The starting design is a 94-residue minibinder that rests a helix, a strand and an adjoining loop against a largely helical face of an SGNH hydrolase-type esterase domain-containing protein from Bacillota. All structures and binding effects described here come from computation, and none has been measured in the laboratory.

Target: MKEILCFGDSNTHGYMPGVGTRYPLDVRWSGRLAGLLGEGYHVVEEGLDGRTTAFEDELQPWRSGLGYIGGCVKSHAPLDLIIIMLGTNDAKTRYGVSAEEIGFGLRELIAKIETFFRYNGAHYGPCPKLLVISPVPMPQTGGDPEFNEESLKKQAGLKAVYRPIAEEMGCAFAAAEDWIGPDLLGEDYCHYLPEAHRIFAEKTAQLVRELLG

Starting design: DDDDFDEDEVARLPWKEKLRLLVRRMGREPGGPVRKFFRLPSGRVVVVEDEDDVDDLDEDDEEMEEAFRRYLRFLKRVRYGTPSLRRLIRAMAR

Predicted complex (target, then binder):
Amino acid sequence: MKEILCFGDSNTHGYMPGVGTRYPLDVRWSGRLAGLLGEGYHVVEEGLDGRTTAFEDELQPWRSGLGYIGGCVKSHAPLDLIIIMLGTNDAKTRYGVSAEEIGFGLRELIAKIETFFRYNGAHYGPCPKLLVISPVPMPQTGGDPEFNEESLKKQAGLKAVYRPIAEEMGCAFAAAEDWIGPDLLGEDYCHYLPEAHRIFAEKTAQLVRELLG
Amino acid sequence: DDDDFDEDEVARLPWKEKLRLLVRRMGREPGGPVRKFFRLPSGRVVVVEDEDDVDDLDEDDEEMEEAFRRYLRFLKRVRYGTPSLRRLIRAMAR
């Protein structure tokens, strides 16, 4: 049994644009991924609306990936693969961070995972493989004032920021923007439509099979 | 003792000495040293894992100094580490 953790934000949770509820399991990409992989794989869903790489939302707790990842991996270990797709929410105006600082957040998140398993491998198993996926940047501002023009620029830079970090830290890398065009995002220009979830799951399943065999 | 430092003295340290102290203190954490990558605006990548790597840096490297300052702001922002490490980071970022 291969254990796969999907660690992400609202687009991993399956937030339905315009509606605000969650896509059914067979529509959202992490559930589709489980269906595509079939027997021999178990997919653990850890998508949370608003999650960032490392930045705390003082209005809604638990949104910092760095603040949560320790308990998360401890609860779900042993793991064979962790898939990380974060960064969209880091670009919100409330955080006031640059694309470079979002990269620091990703780096520290990866480091915390690797350090945890290095120190606790006898009990929790070896360090899983890591797959970093840069999120699709928003093509334009929507109705949310937290995503302004600076936010768009930060998001657009994440592919270039994340790739060298992933490579240098021994992670596999993919960019969701290489799979999903802006026409597959909802009316909020942020959240994936069902067709985007399908494509994301298919591309991810291919990578999972390549990484885990 | 991790709390045995004068905050005003730390705040006045040259940036390279602040980085050396930060690397030394982080090396005491469980898991040991964690390699840090600074991607500079010029495209240059600087890798720091231990104090020897800090020794190789040019104190007059303004681009690296700015990258380090941004990293300190990030660490402070995320409340990185133990309370004593947070106190040290706040002093460095002053």

On the binder's fourth helix, F74 sits among target A54, F55, F104, G105 and E108, flanked by binder R70, Y71, R77 and V78. The binder's first strand carries K36, F37 and R39 past target E108, R107, E168 and P164. Just before that strand, binder P30, G31 and V34 meet target Y119, R118 and A111, respectively.

Substitutions are always in the binder. Each variant is built on and compared with the reference, the best design up to that point.

## Variant 1: F37Q

F37Q is expected to reduce affinity. In the reference, this strand residue hydrogen-bonds through its backbone to target R107 and lies against target R107 and E168. Glutamine could offer the same backbone bond, yet the variant has no reliably placed complex, which suggests that the nonpolar side chain matters too.

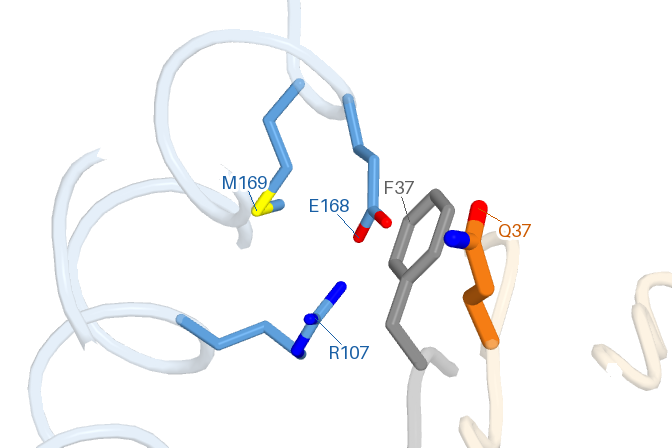
F37Q beside target R107, E168 and M169, with the old side chain in gray, the new one in orange and target residues in blue. In every panel, a dashed line is a polar contact in that particular model; the description keeps to bonds found in a majority of the models.

## Variant 2: F74Q

F74Q scores below the reference. The original ring reaches from the fourth helix into the hydrophobic patch formed by target A54, F55, F104 and G105. A polar amide is probably a poor cover for that surface, though the variant's position is too uncertain to assign new contacts.

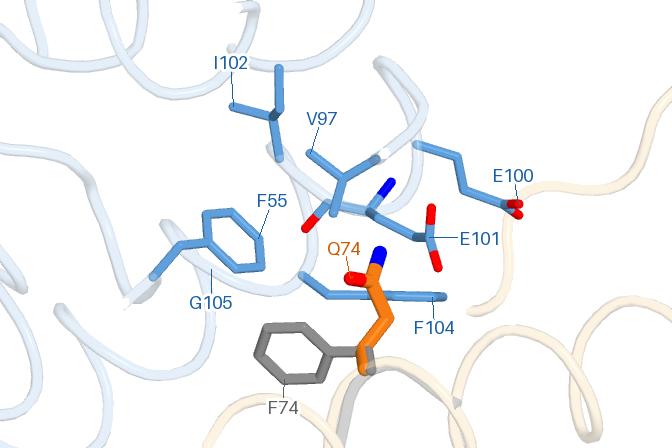
F74Q overlaid on the earlier design's pose, near target F55, V97, F104 and G105.

## Variant 3: R77F

The predicted effect of R77F is negative. Binder R77, on the fourth helix, lies along target F55 and V97 and hydrogen-bonds to the backbone of target Y95. Phenylalanine could supply packing but cannot donate that bond, a plausible reason why no dependable binding arrangement emerges.

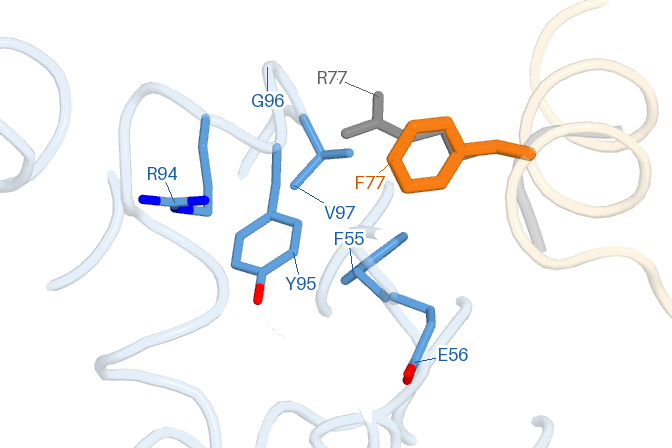
R77F with target F55, Y95, G96 and V97.

## Variant 4: Y71R

Y71R is predicted to destabilize the complex. The tyrosine, also on the fourth helix, rests on target F104 and hydrogen-bonds to target E108. Arginine might seem a good partner for the glutamate, but the binder no longer settles convincingly. A flexible, charged chain apparently cannot stand in for a rigid ring with a hydroxyl.

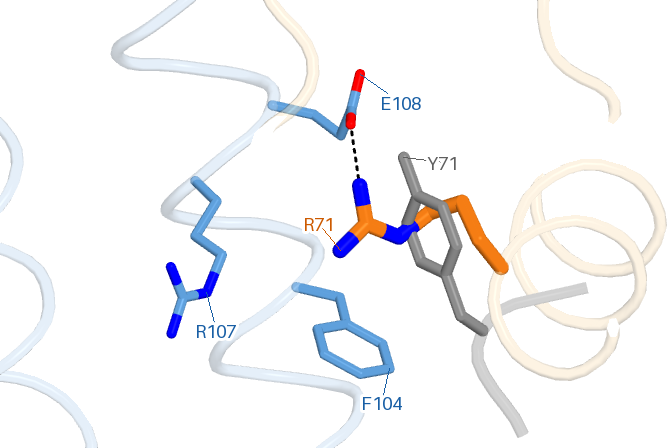
Y71R next to target F104, R107 and E108.

## Variant 5: G31D+F37K

Together, G31D+F37K score below the reference. Binder G31, in the loop, makes a backbone hydrogen bond to target R118, and binder F37 lies on target R107 and E168. Aspartate may restrict the loop, while lysine puts a charge at a previously nonpolar position. The new contacts are unresolved, and the loss cannot be assigned to either substitution.

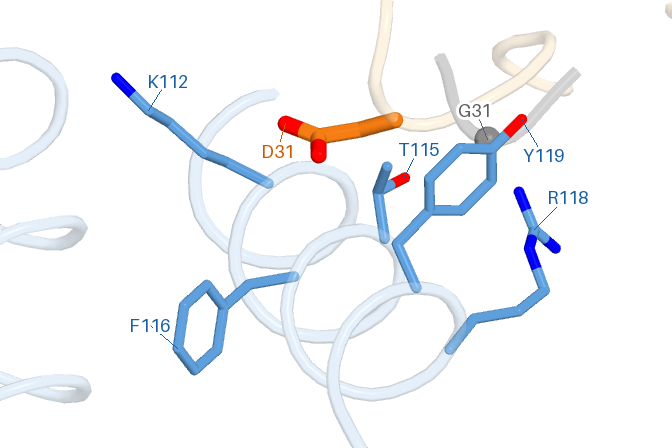
G31D superimposed on the earlier design's pose, with target T115, R118 and Y119.

## Variant 6: F37L

F37L leaves predicted affinity about the same. Leucine keeps the backbone bond to target R107 and the packing on target E168, while giving up packing on R107. Elsewhere, binder V45 reaches target E168 and binder P30 leaves target Y119. An aliphatic side chain thus seems adequate here, but the starting design remains the reference.

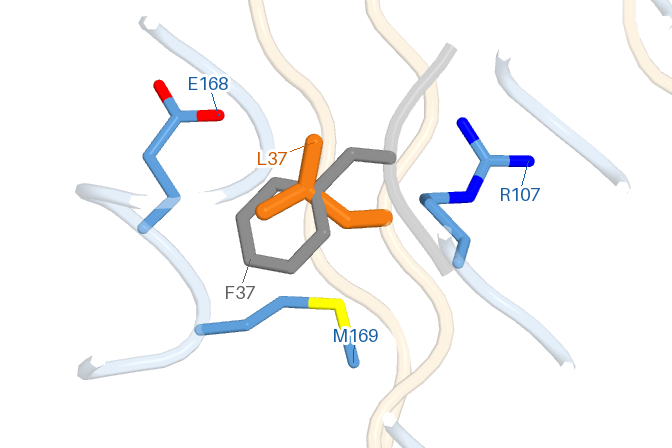
F37L alongside target R107, E168 and M169.

## Variant 7: P30Y

P30Y is expected to enhance affinity greatly. Proline, in the binder's second helix, touches target Y119, whereas tyrosine lies across target K112 and T115. Its broad ring probably suits the nonpolar portions of those side chains.

The surrounding contacts also shift. Binder P33 gains a backbone hydrogen bond to target Y119, and binder E49 forms a salt bridge with target R118, although binder R35 brings a like charge near that arginine. Binder F37 loses its packing on target R107 and E168, as does binder R70 on target E100. The benefit may come from this wider adjustment as well as from the ring. P30Y is carried forward in the new reference.

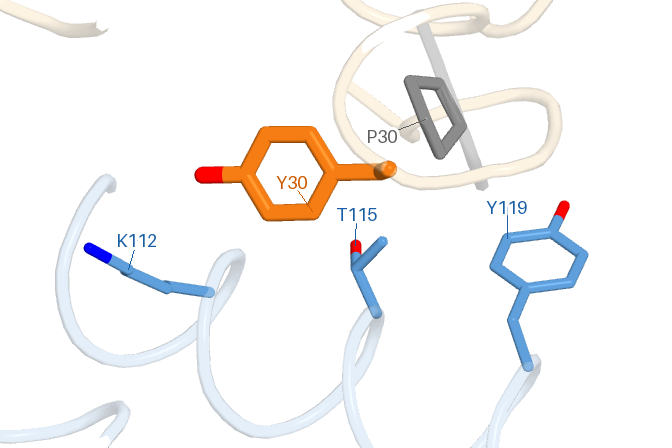
P30Y with target K112, T115 and Y119.

## Variant 8: K36N

For K36N, the predicted effect is negative. Lysine on the first strand forms a salt bridge with target E108, while the shorter, neutral asparagine only grazes target R107 and E108. Binder F37 picks up contacts with target R107 and E168, and binder R70 with target E100, but these apparently do not make up for the missing charge pair.

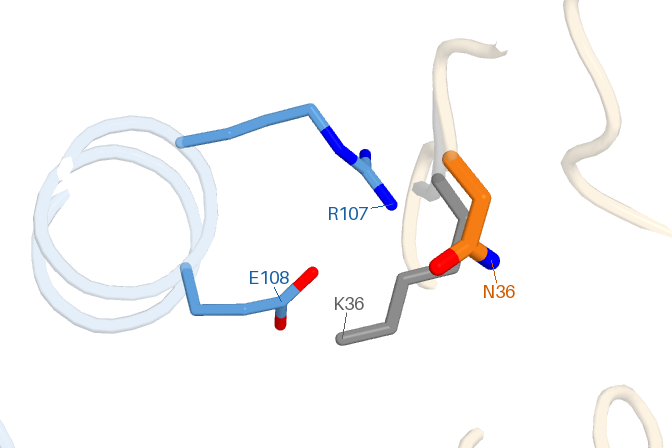
K36N near target R107 and E108.

## Variant 9: Y71L

Y71L scores far below the reference. Here binder Y71 both packs against target E108 and hydrogen-bonds to it. Leucine has no polar group to offer the carboxylate, and the variant yields no trustworthy placement. Hydrophobic bulk alone seems insufficient at this position.

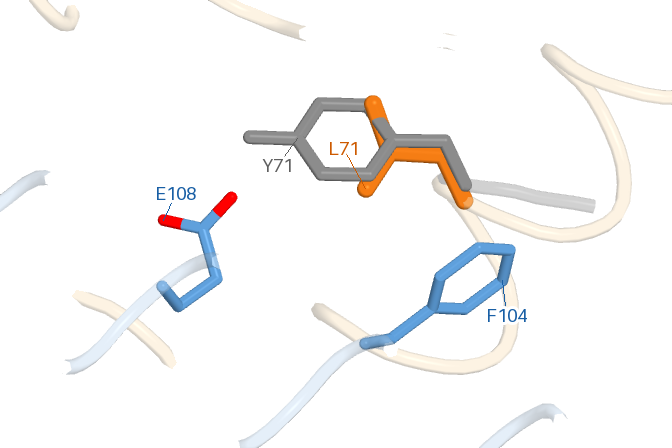
Y71L beside target F104 and E108.

## Variant 10: R39K+Y71K

R39K+Y71K is predicted to destabilize the complex severely. Binder R39 packs and forms a salt bridge with target E168, close to the like charge of target R107, while binder Y71 engages target E108. Neither lysine can be located reliably at the interface. The other results at position 71 make the lost tyrosine a likely contributor, but this pair does not separate the two effects.

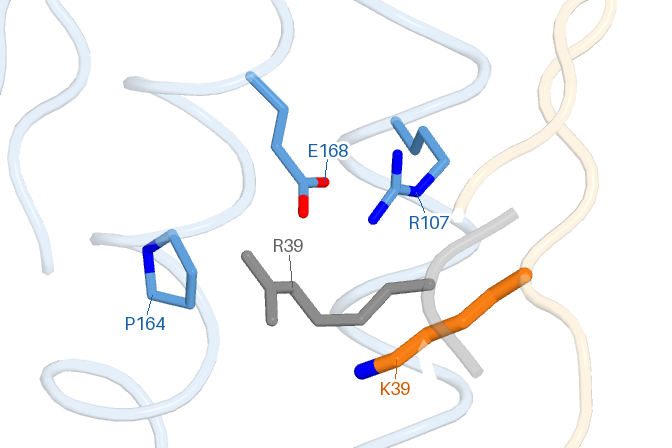
R39K among target R107, P164 and E168.

## Variant 11: Y71N

Y71N is expected to reduce affinity sharply. Tyrosine's packing and hydrogen bond with target E108 give way to marginal contact with target F104 and E108. Asparagine can donate a hydrogen bond but is probably too short to do so here. Taken with the arginine and leucine results, this suggests that the site needs reach, a ring and a polar tip together.

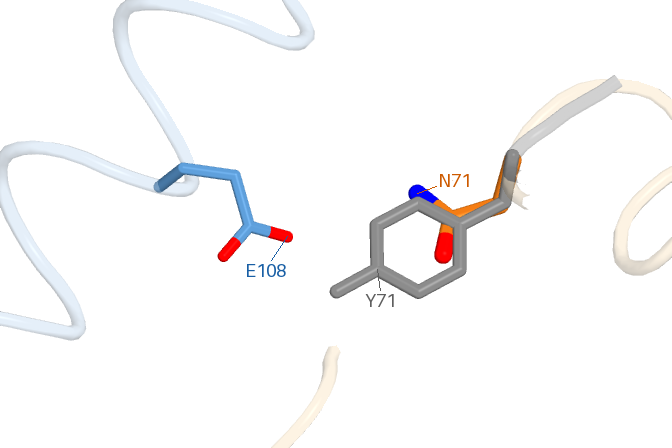
Y71N with target E108.

## Variant 12: G32F

G32F has a strongly negative predicted effect. The loop glycine only brushes target Y119, and with phenylalanine the binder has no well-defined position. So faint a contact does not explain the loss. The loop may need glycine's backbone freedom, or it may lack room for a ring.

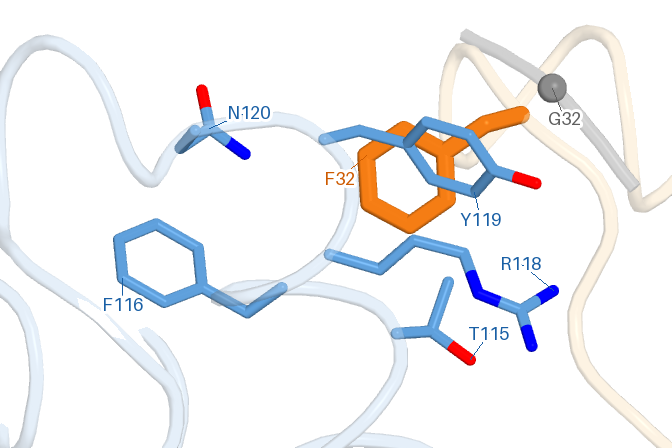
G32F laid onto the earlier design's pose, near target T115, F116, R118 and Y119.

## Variant 13: V23A+K36R

V23A+K36R is predicted to stabilize the complex. Position 23, in the binder's second helix, has no lasting target contact with either side chain. Arginine at position 36 preserves the salt bridge with target E108. Around it, binder Y30 gains a hydrogen bond and packing with E108, binder Y71 loses its packing there, and binder F37 gains packing on target E168.

Arginine's longer reach and broader charged group may organize this cluster better, but an internal effect of V23A cannot be excluded. Both substitutions join the reference.

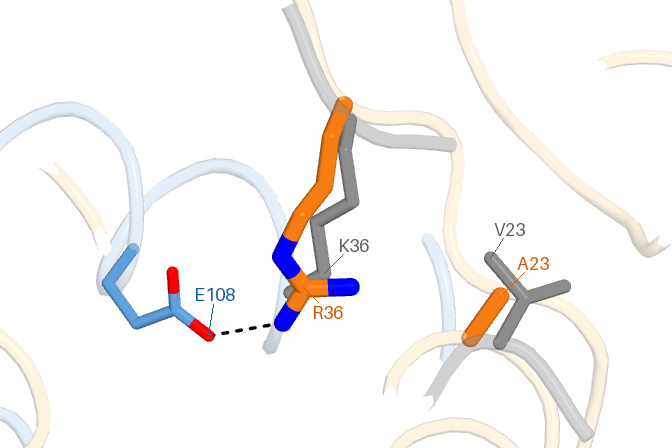
K36R and V23A, shown with target E108.

## Variant 14: R39P+R86Q

R39P+R86Q scores below the reference. Proline touches target R107 but gives up arginine's salt bridge with target E168, and it may distort the strand. Binder Y30 also loses its contacts with target E108, while binder R36 and Y71 gain packing there. Position 86, in the fifth helix, has no steady target contact before or after, so R39P is the likelier cause, though it is not tested alone.

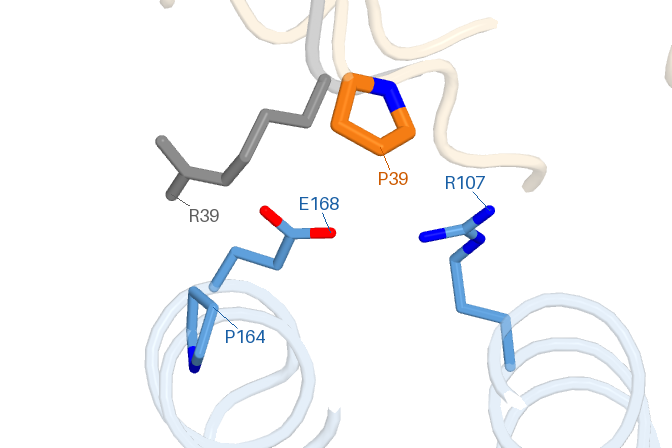
R39P near target R107, P164 and E168.

## Variant 15: F37M+Y80V

The predicted effect of F37M+Y80V is roughly neutral, and neither substitution is kept. Methionine retains the backbone bond to target R107 and packing on target E168, but loses target M169. In the loop after the fourth helix, binder Y80 rests on target L66 and hydrogen-bonds to target K112, whereas valine scarcely reaches L66. The lost contacts seem dispensable, unless the two substitutions offset each other.

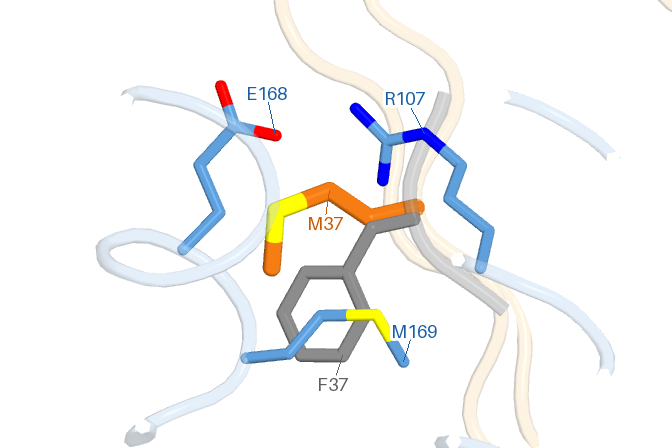
F37M beside target R107, E168 and M169.

## Variant 16: M92L

M92L scores above the reference and is carried forward. Neither methionine nor leucine at this fifth-helix position makes a persistent contact with the target, so the interface does not explain the gain. Leucine may improve the binder's own packing, but that is conjecture.

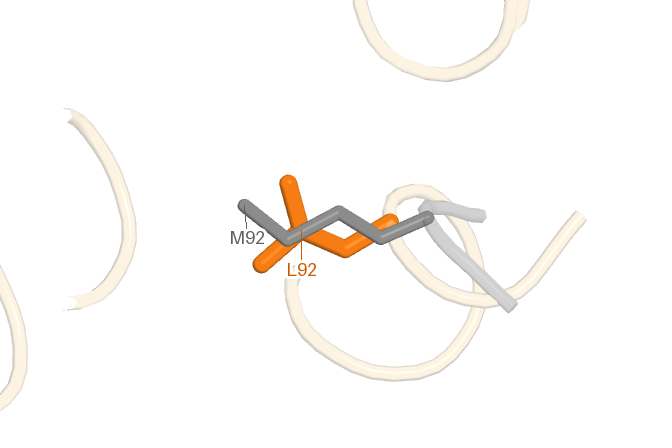
M92L, with no target residue close enough to be drawn.

## Variant 17: R36V+F74V

R36V+F74V is expected to reduce affinity by a large margin. In the reference, binder R36 pairs with target E108, and binder F74 covers the patch around target A54, F55 and F104. Valine offers neither the charge of one nor the breadth of the other, and no credible bound arrangement is found. Both positions are sensitive in earlier single substitutions, but their shares of this loss are unknown.

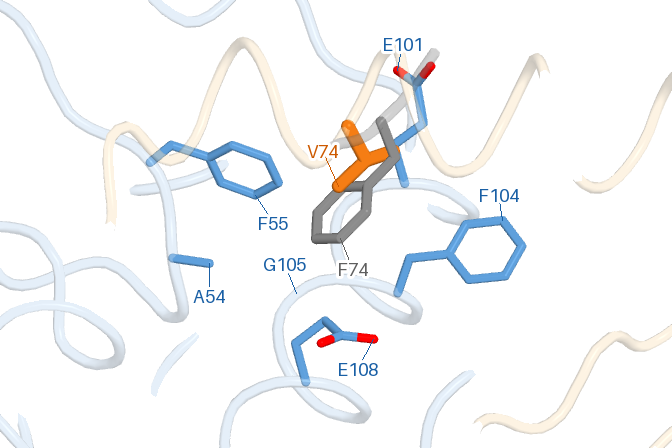
F74V among target A54, F55, F104, G105 and E108.

## Variant 18: R70Y

R70Y is predicted to destabilize the complex. Arginine on the fourth helix forms a salt bridge with target E100 and leans on target F104. Tyrosine keeps the F104 contact, packs against target E100 and E101, and hydrogen-bonds to target S98, while binder F74 slips off target A54. Beside these acidic residues, a positive charge appears to be worth more than the added packing.

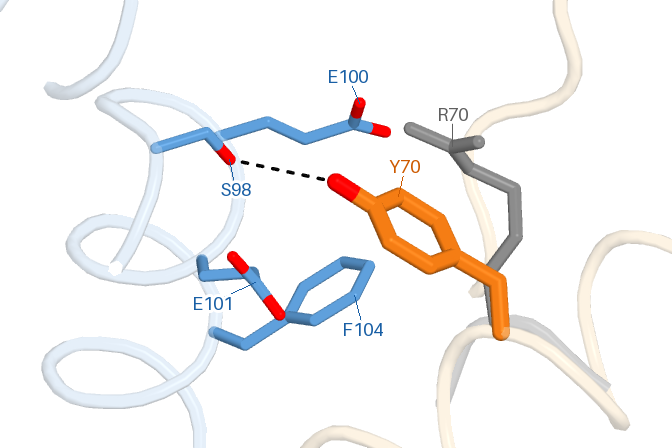
R70Y with target S98, E100, E101 and F104.

## The final design

The best design overall is variant 16, which carries V23A+P30Y+K36R+M92L. It scores far above the starting design, and its interface is predicted with confidence.

Final sequence: DDDDFDEDEVARLPWKEKLRLLARRMGREYGGPVRRFFRLPSGRVVVVEDEDDVDDLDEDDEEMEEAFRRYLRFLKRVRYGTPSLRRLIRALAR

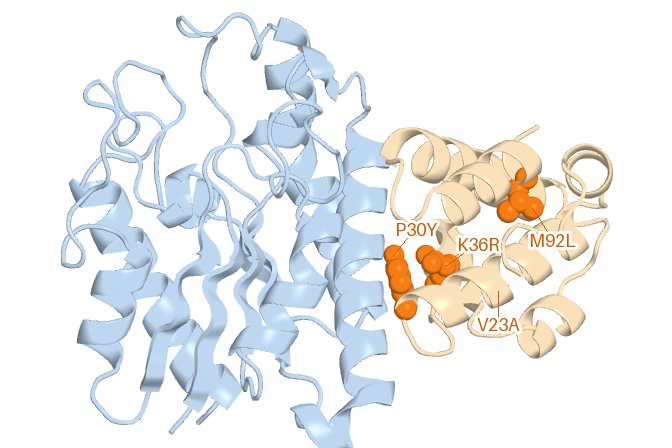
The whole final complex, with the target in pale blue, the binder in pale orange and the side chains that differ from the start as orange spheres.

## What this target wants

The predictions favor a binder helix that sets a large hydrophobic side chain, F74, into the patch at target A54, F55, F104 and G105, with binder V78 alongside. They favor arginine at the flanking binder positions 70 and 77, where it combines packing with salt bridges to target E100 and E101 in the final model.

Target E108 appears to be the polar center of the site. It is best served by tyrosine at binder position 71 and a long, positive side chain at 36. Tyrosine at binder position 30, the substitution with the largest predicted gain, joins that cluster and covers target K112 and T115. Along the binder's strand, position 37 bonds to target R107 through its backbone and accepts phenylalanine, leucine and probably methionine, while R39 pairs with target E168.

The predictions argue against glutamine at binder position 37 or 74, a short neutral residue at 36, aromatic replacements for R70 or R77, a bulky ring in place of G32, and every tested replacement of Y71.